The target is nucleoside 2-deoxyribosyltransferase from Chloroflexota.

Target sequence, which may be one domain of the protein: MSRIYIAGPLFNTHERWYLERIAEALEGAGHTTFLPHRDAGLVDFTAPGAQARIFRDDIAALDACDRCVALLTGADQDSGTSAELGYMFARGVPCFGLSDDFRYLNNMIWGICGEGGRIAKDIPGLLELLRMDAGDAG

Starting sequence of the 66-residue minibinder: QPVDLARGRADALEMFQFFQRFDLDPDDGLELIQEEIDDPGISDVERAEYREQRRAFRALADAARQ

Predicted starting complex, target first:
């Protein structure tokens, strides 16, 4: 049982949709999740200090999670996703990846995700990795 | 704003490649595009672009099944 931060690119509808599918599967397996585009509150980007508040809220959400799951697409992974993985890794949080070809991932991201050992190619594989890691120290 | 059908087709190709890479069912993709088309909150321009995306995505999915 974990509280999982879900990181991933949010540029297009199908990426957001697949992240929602991932969240749904993790919750069906008994975890709780934070999914930024679903769970972040409404933000007035025009208000003074909005950028700083958005950043602090993002950090608070990351700090509230004890696992990280990242959607890893292509050879050039999303910069926001990569930054969040780095943050969670530095916190000592186990980080997991969902990728179609983990052998050619950015080497830093590969390393952050258990030196490849926490990378799955599909949702069933991701759930199995999380189950095996339950209670383990990273 | 004028309808940009080329954008709809480009979005379809990008979406199809994503579905191919993660071995996702294209029928789920068609359903997703349809949900966007059916959203009363989008503009007529956006709806037309999503309709073109749906047409192009379906064509790519059908060709891949051949």
């Amino acid at each position: 049982m974990s509280r999982i931060y879900i990181a991933g690119p949010l540029f297009n509808t199908h990426e957001r949709w697949y992240l929602e599918r991932i969240a749904e599967a993790l919750e069906g397996a008994g975890h709780t999740t934070f999914l930024p585009h679903r769970d972040a509150g409404l933000v007035d980007f025009t208000a003074p200090g909005a950028q700083a508040r958005i950043f602090r809220d993002d950090i608070a959400a990351l700090d509230a999670c004890d696992r990280c799951v990242a959607l890893l697409t292509g050879a050039d992974q999303d910069s926001g996703t990569s930054a969040e993985l780095g943050y969670m890794f530095a916190r000592g949080v186990p980080c997991f990846g969902l990728s179609d070809d983990f052998r050619y991932l950015n080497n830093m991201i590969w390393g952050i995700c258990g030196e490849g050992g926490r990378i799955a190619k599909d949702i069933p594989g991701l759930l199995e990795l999380l189950r095996m890691d339950a209670g383990d120290a990273g | 704003q004028p309808v940009d059908l080329a954008r709809g087709r480009a979005d379809a190709l990008e979406m199809f490649q994503f579905f191919q890479r993660f071995d996702l069912d294209p029928d789920d993709g068609l359903e997703l595009i349809q949900e966007e088309i059916d959203d009363p909150g989008i503009s007529d321009v956006e709806r037309a672009e999503y309709r073109e995306q749906r047409r192009a995505f379906r064509a790519l999915a059908d060709a891949a099944r051949q």

All structures described here, and all gains, losses and neutral effects, are computational estimates rather than measurements.

The first design combines R21G and L32V. In the starting binder, Arg21 of the first helix forms a salt bridge with target Asp100, while Leu32 of the second helix lies against target Thr13, His14 and Trp17. Together, the replacements are predicted to tighten the binder's hold. Gly21 only grazes Asp100, Val32 retains Trp17 alone, and binder Asp28 loses a salt bridge to the target's own Arg21. These reduced contacts do not explain the gain, although smaller side chains may let the helices settle more comfortably. Both replacements are kept, and this design becomes the parent, the best sequence so far, on which further replacements are made and judged.

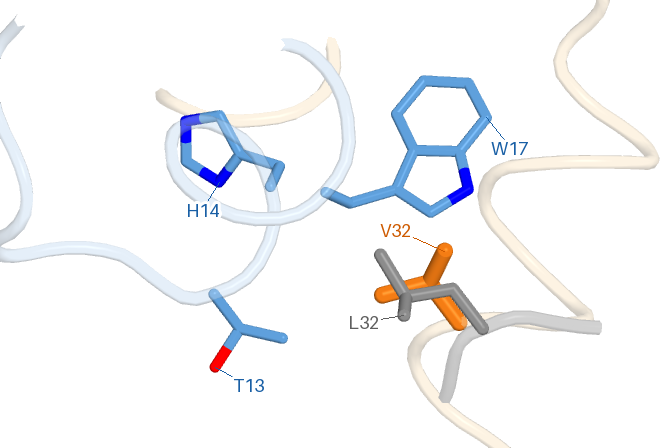
L32V beside target Thr13, His14 and Trp17, with the old side chain in gray, the new one in orange and target residues in blue. Dashes in these pictures mark polar contacts in a single prediction; the text goes by what most predictions agree on, which may be fewer bonds.

The next design carries P2E, in a loop near the binder's amino terminus where Pro2 has no persistent contact with the target. Judged against the parent, it confers no appreciable change in predicted binding. Glu2 is likewise clear of the interface, which probably accounts for the result. The salt bridge between binder Asp28 and target Arg21 returns without evident benefit, and the parent is retained.

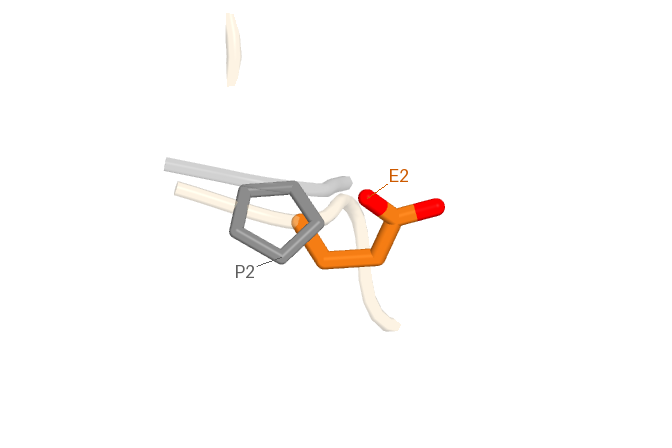
P2E, with no target residue close enough to be drawn.

L24K and D28E alter the binder's Leu24, which rests on target Tyr18 from the loop between the first two helices, and Asp28, which rests on target Trp17. Modelled binding deteriorates. Both new side chains keep these partners, but binder Phe18 loses contact with target Glu15. A charged lysine may cover an aromatic surface less well than leucine does, though the longer glutamate could also contribute. Neither replacement is kept.

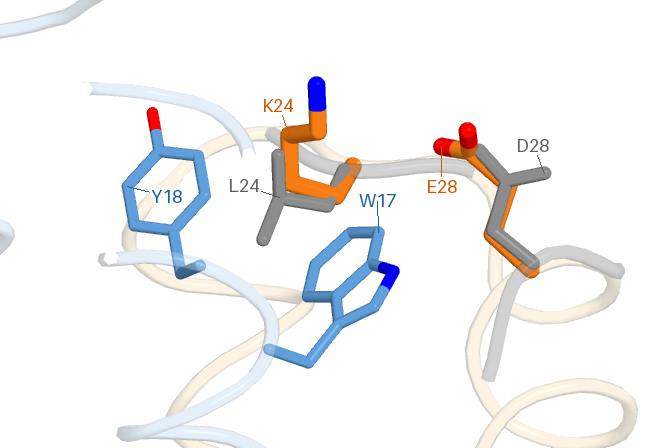
L24K and D28E beside target Trp17 and Tyr18.

E14T replaces a glutamate in the binder's first helix that hydrogen bonds to target Asn12 but also sits near the like charge of target Glu15. Predicted affinity remains at about the parent's level. Thr14 makes no lasting target contact, and the bridge from binder Asp28 to target Arg21 reappears. The lost hydrogen bond and the relieved repulsion may offset each other, or both may matter little. The parent is unchanged.

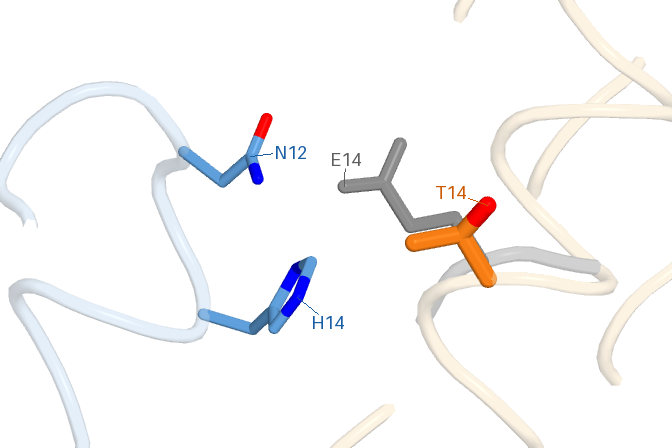
E14T beside target Asn12 and His14.

Another design joins E14I, F22L and E36I. Besides Glu14, these affect binder Phe22, which nestles among target Tyr18, Leu71, Thr73, Leu98, Ser99 and Asp100, and binder Glu36, which touches target Thr13. The combination appears neutral for predicted binding and is not adopted. Ile14 brushes target His14, Ile36 keeps Thr13, and Leu22 reaches only Tyr18, Thr73 and Asp100, while the Asp28 salt bridge is again present. A smaller hydrophobic residue thus seems acceptable at position 22, unless the other replacements mask its cost.

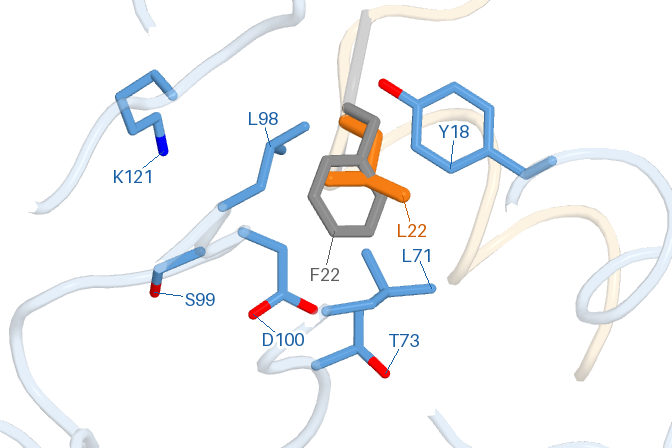
F22L among target Tyr18, Leu71, Thr73, Leu98, Ser99, Asp100 and Lys121.

F18L, D28E and V32A are made together. The binder's Phe18 spans target His14, Glu15, Tyr18, Leu71 and Thr73, while its Asp28 and Val32 both meet target Trp17. This design is likely, by computation, to bind more poorly than the parent, and is set aside. Glu28 and Ala32 still touch Trp17, but Leu18 holds only His14 and Tyr18. Losing the reach of the phenyl ring is a plausible cause, although its effect is not separated from those of the other two replacements.

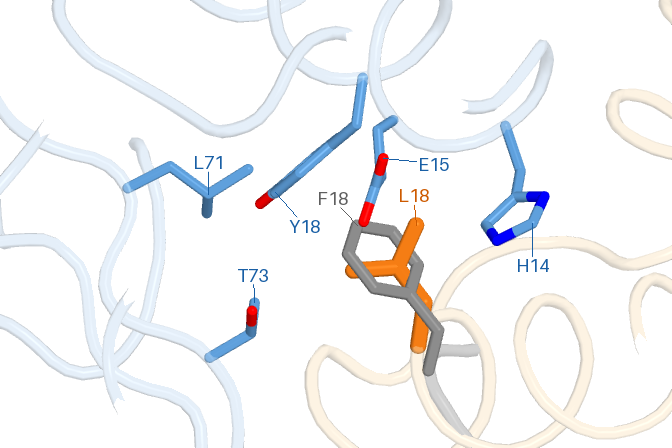
F18L beside target His14, Glu15, Tyr18, Leu71 and Thr73.

G21H and Y50S change two binder residues at the margin of the interface: Gly21 scarcely meets target Asp100, and Tyr50, in the third helix, scarcely meets target Thr13. The pair leaves the modelled hold looser than the parent's. His21 now lies against Asp100, Ser50 has no regular partner, and binder Glu14 loses its hydrogen bond to target Asn12. Bulk at position 21 may be unwelcome, or serine, a weak helix former, may support the third helix poorly. Both replacements are dropped.

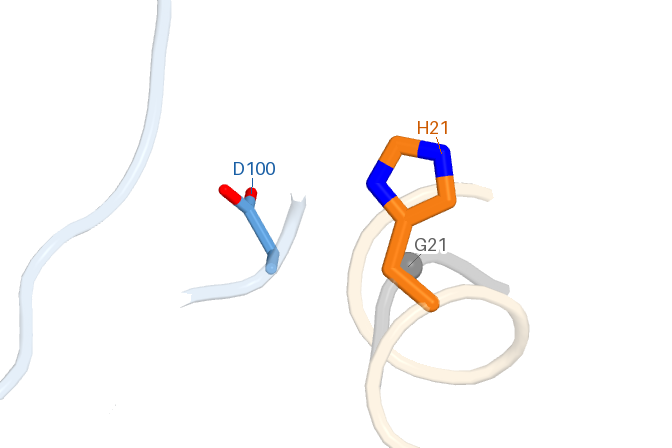
G21H beside target Asp100.

F22H exchanges the binder's phenyl ring, in its pocket bounded by target Tyr18, Leu71, Thr73 and residues 98 to 100, for a smaller polar ring. It confers essentially no change in computed binding. His22 gives up Leu71 and Leu98 but hydrogen bonds to Thr73, and binder Glu14 loses both its bond to target Asn12 and its proximity to target Glu15. The new bond may compensate for lost hydrophobic packing in a pocket of mixed character. The parent keeps Phe22.

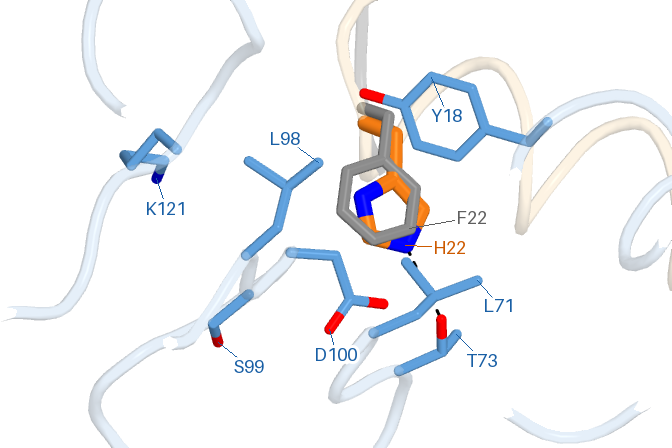
F22H among target Tyr18, Leu71, Thr73, Leu98, Ser99, Asp100 and Lys121.

F22R, L24S and E36Q together replace that same pocket residue, the binder leucine on target Tyr18 and the binder glutamate on target Thr13. Predicted binding deteriorates sharply. The binder can no longer be placed reliably, so no new contacts can be assigned. Putting a charge near the pocket's leucines while removing a neighboring hydrophobic side chain could disrupt the packing around Tyr18, but the individual effects are unknown. The design is discarded.

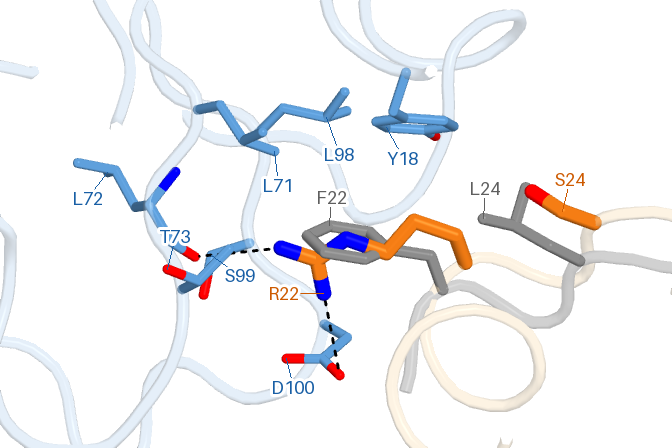
F22R and L24S beside target Tyr18, Leu71, Leu72, Thr73, Leu98, Ser99 and Asp100.

The design with E14P, F19N and V32A alters binder Glu14, the partner of target Asn12, along with binder Phe19 and Val32, which both contact target Trp17. Computed affinity falls far below the parent's, and the replacements are not kept. No dependable bound arrangement emerges. Proline lacks the backbone hydrogen needed within a helix and may distort this one, while asparagine and alanine offer Trp17 much less nonpolar surface. Either effect could be responsible.

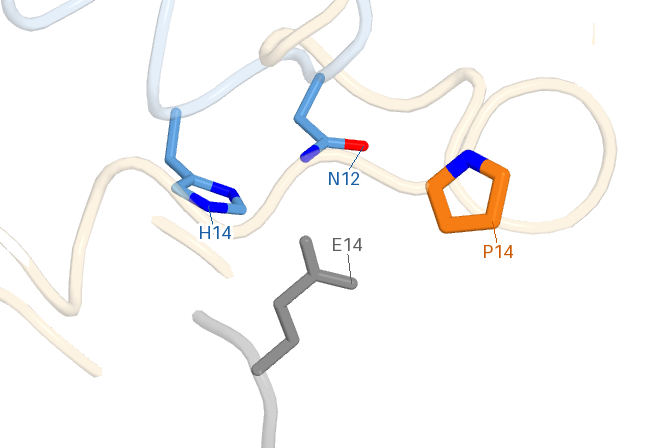
E14P, laid onto the earlier design's pose, beside target Asn12 and His14.

E14K reverses the charge of the binder glutamate that lies by target Asn12 and Glu15. In the prediction it seems neither to help nor to hurt binding. Lys14 leans on target His14 and forms no salt bridge with Glu15. Since an acidic, a neutral and a basic residue perform alike here, charge at this position probably matters little. The parent stands.

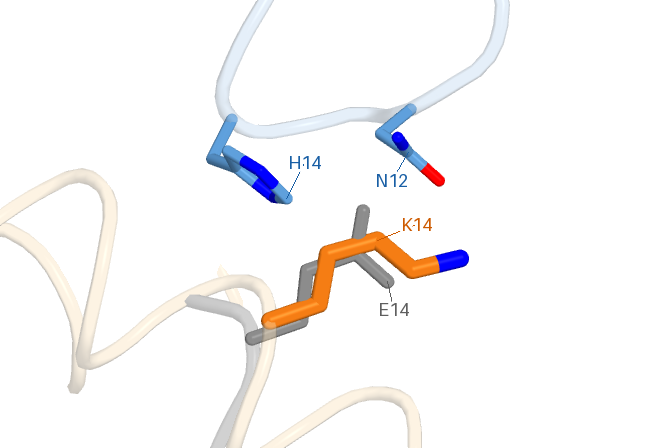
E14K beside target Asn12 and His14.

F19A, F22W and V32E replace the binder's Phe19 and Val32, both on target Trp17, and its Phe22, in the pocket beside target Tyr18. The resulting design is expected to be a much poorer binder than the parent and is not carried forward. Its position on the target is too uncertain for contacts to be described. Trp17 would lose a ring as a partner and gain a charged neighbor, and tryptophan may be too large for the pocket, but these possibilities cannot be distinguished.

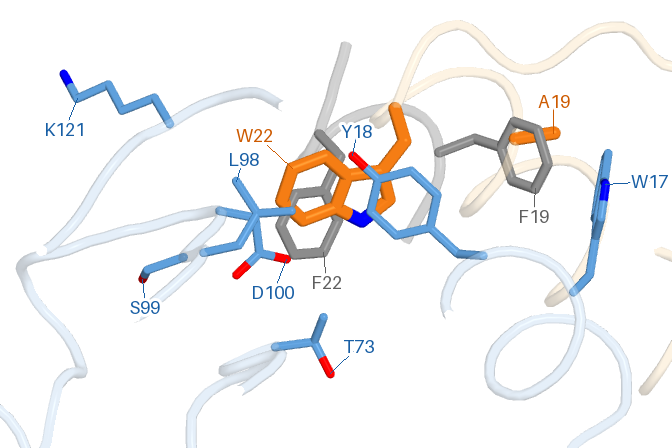
F22W and F19A beside target Trp17, Tyr18, Thr73, Leu98, Ser99, Asp100 and Lys121.

E14H places an imidazole where the binder's glutamate bonds to target Asn12 and approaches target Glu15. It leaves the predicted hold much as it was. His14 of the binder stacks against or otherwise touches His14 of the target and hydrogen bonds to it, and binder Asp28 regains its bridge to target Arg21. These additions bring no evident advantage, consistent with position 14 being peripheral. The replacement is not adopted.

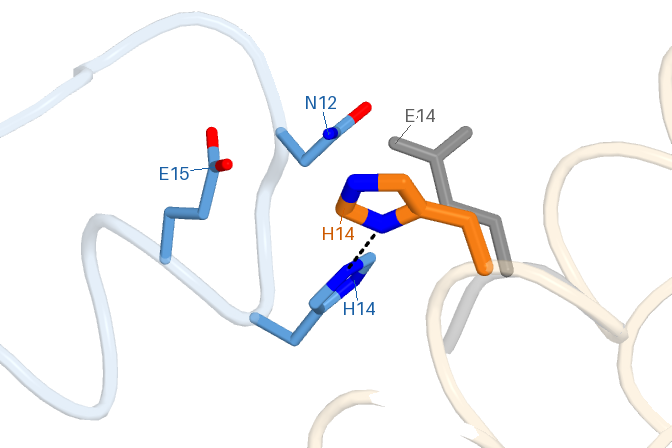
E14H beside target Asn12, His14 and Glu15.

The following design combines P2E, M15N and F19Y. In the parent, Pro2 is away from the interface, Met15 lies on target His14, and Phe19 lies on target Trp17. The three confer improved binding in the model. Asn15 keeps His14 and hydrogen bonds to target Asn12, while Tyr19 keeps Trp17 and both touches and hydrogen bonds to His14. Binder Val32 and Ile33 also close onto His14. Meanwhile, binder Glu14 moves out of contact with Asn12 and away from target Glu15, and binder Phe18 loses target Leu71.

Glu2 remains clear of the target and was neutral alone, so the gain probably arises from position 15, position 19 or both. Each supplies a polar partner to a polar target residue while preserving existing packing. This design, with all three replacements, becomes the parent.

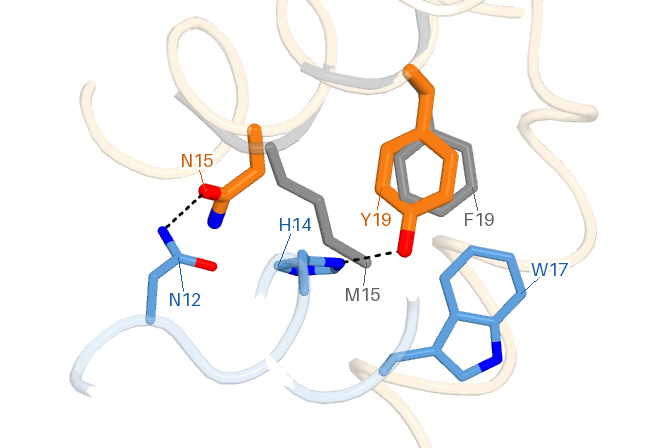
F19Y and M15N beside target Asn12, His14 and Trp17.

L24Q changes only the binder's loop leucine, which rests on target Tyr18. Predicted binding worsens relative to the new parent. Gln24 touches target Trp17 as well as Tyr18, so the loss occurs despite a wider reach. A polar amide is probably a poorer match than leucine for these aromatic surfaces, in keeping with the earlier designs that carried lysine or serine here. Leu24 is retained.

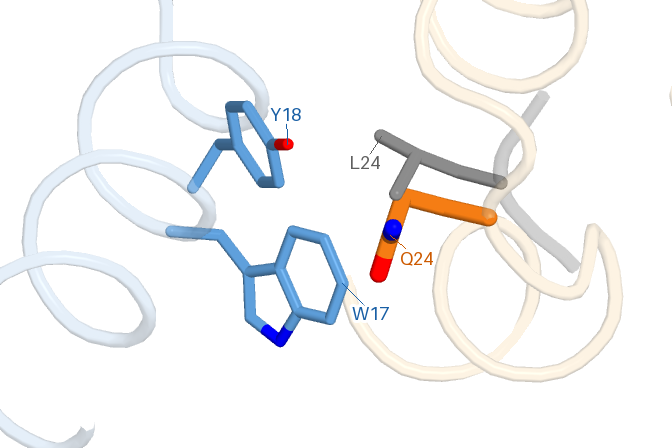
L24Q beside target Trp17 and Tyr18.

Y50L lies in the binder's third helix, where Tyr50 now has no sustained contact with the target. Computed affinity improves over the parent's. Leu50 makes no such contact either, so the interface does not explain the result. Leucine favors helices and may improve the binder's internal packing, which would also be compatible with the poorer showing of the design containing Ser50. The replacement is kept, giving a new parent.

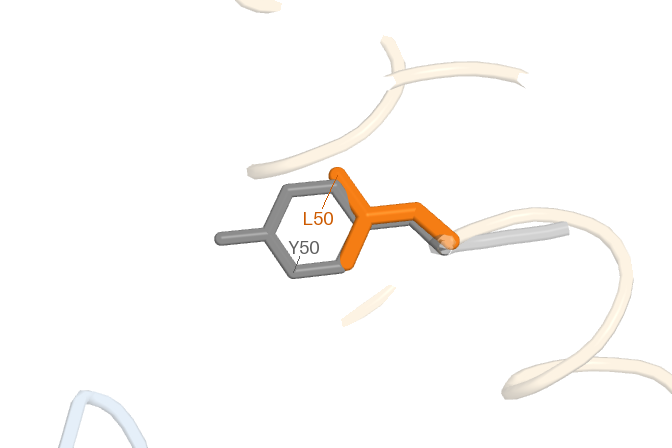
Y50L, with no target residue close enough to be drawn.

L24A and I33L alter binder Leu24, on target Tyr18, and binder Ile33, on target His14. The pair seems to hurt predicted binding severely. Leu33 preserves the His14 contact, whereas Ala24 loses Tyr18 and touches target Trp17 instead. Given the effect of L24Q alone, uncovering Tyr18 is the likelier cause, although I33L may contribute. Neither is carried forward.

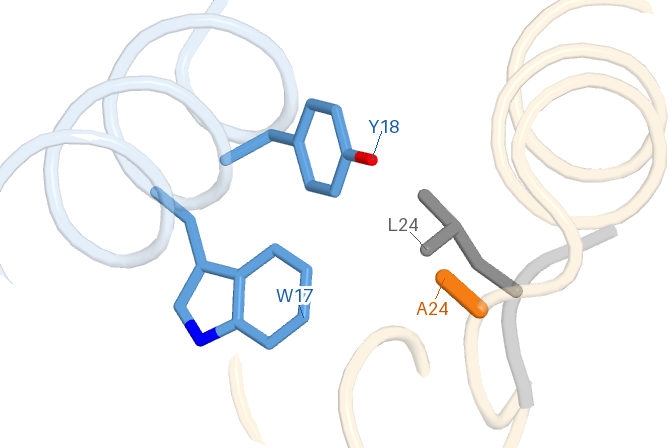
L24A beside target Trp17 and Tyr18.

Y19P, F22V and D28T replace the binder tyrosine that engages target His14 and Trp17, the phenylalanine in the pocket by target Tyr18, and the aspartate on Trp17. The model makes this a far poorer binder than the parent, and it is discarded. No credible placement on the target is found. Proline removes the tyrosine's ring and hydroxyl and may bend the first helix, while valine may be too short for the pocket. The contribution of each replacement is unresolved.

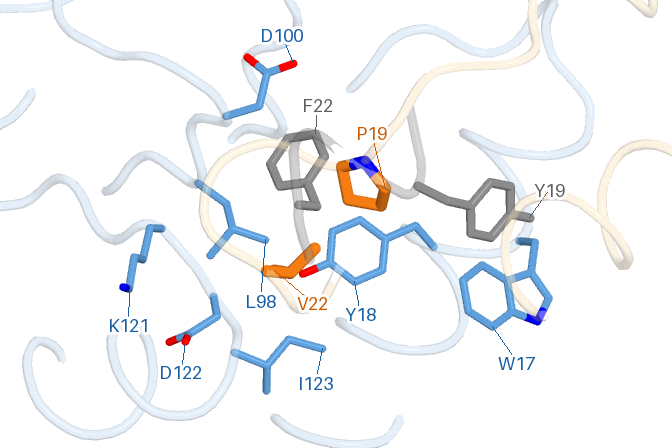
F22V and Y19P, laid onto the earlier design's pose, beside target Trp17, Tyr18, Leu98, Asp100, Lys121, Asp122 and Ile123.

D28A removes the carboxylate from the binder residue that lies against target Trp17. The predicted hold stays about as it was. Ala28 still touches Trp17, suggesting that the part of the side chain nearest the backbone suffices. This agrees with the earlier appearances of the salt bridge to target Arg21, which brought no clear gain. The parent is retained.

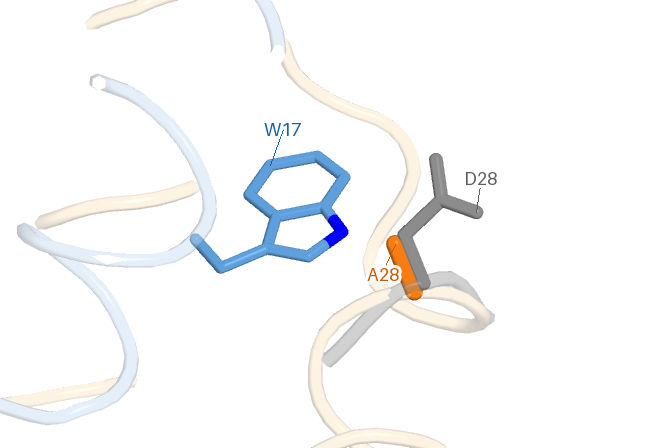
D28A beside target Trp17.

The best design overall is therefore the one produced by Y50L, which carries P2E, M15N, F19Y, R21G, L32V and Y50L relative to the start. It is predicted to bind far better than the starting design, with a confidently modelled interface.

Its sequence is: QEVDLARGRADALENFQFYQGFDLDPDDGLEVIQEEIDDPGISDVERAELREQRRAFRALADAARQ

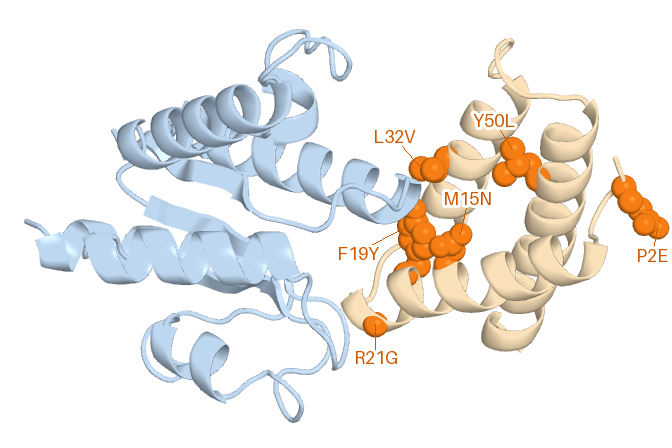
The whole final complex, with the target in pale blue, the binder in pale orange and the side chains that differ from the start as orange spheres.

The predictions favor a binder that covers the target's His14, Trp17 and Tyr18 with hydrophobic side chains and offers hydrogen bonds to the polar groups beside them. On the first helix, binder Phe18 reaches from target His14 to Leu71 and Thr73, and appears best left aromatic. Binder Phe22 fills the pocket between target Tyr18 and Asp100, where histidine, and leucine in combination, are tolerated. Binder Asn15 and Tyr19, favored as a pair, bond to target Asn12 and His14 respectively, with the tyrosine ring also covering Trp17. In the loop, leucine on target Tyr18 is preferred to every alternative tried at position 24. On the second helix, Val32 and Ile33 provide compact nonpolar packing around target His14, and Glu36 hydrogen bonds to target Thr13. Glycine at binder position 21, introduced with Val32, and leucine at position 50 are also favored, for reasons the contacts do not reveal.

Binder positions 2, 14 and 28 allow some latitude, and neither salt bridge of the starting design appears necessary. The predictions weigh most directly against a polar residue at position 24. From combined replacements, they also discourage shortening that side chain, placing proline in the first helix, removing the ring at position 18 or 19, and introducing arginine, tryptophan or valine at position 22.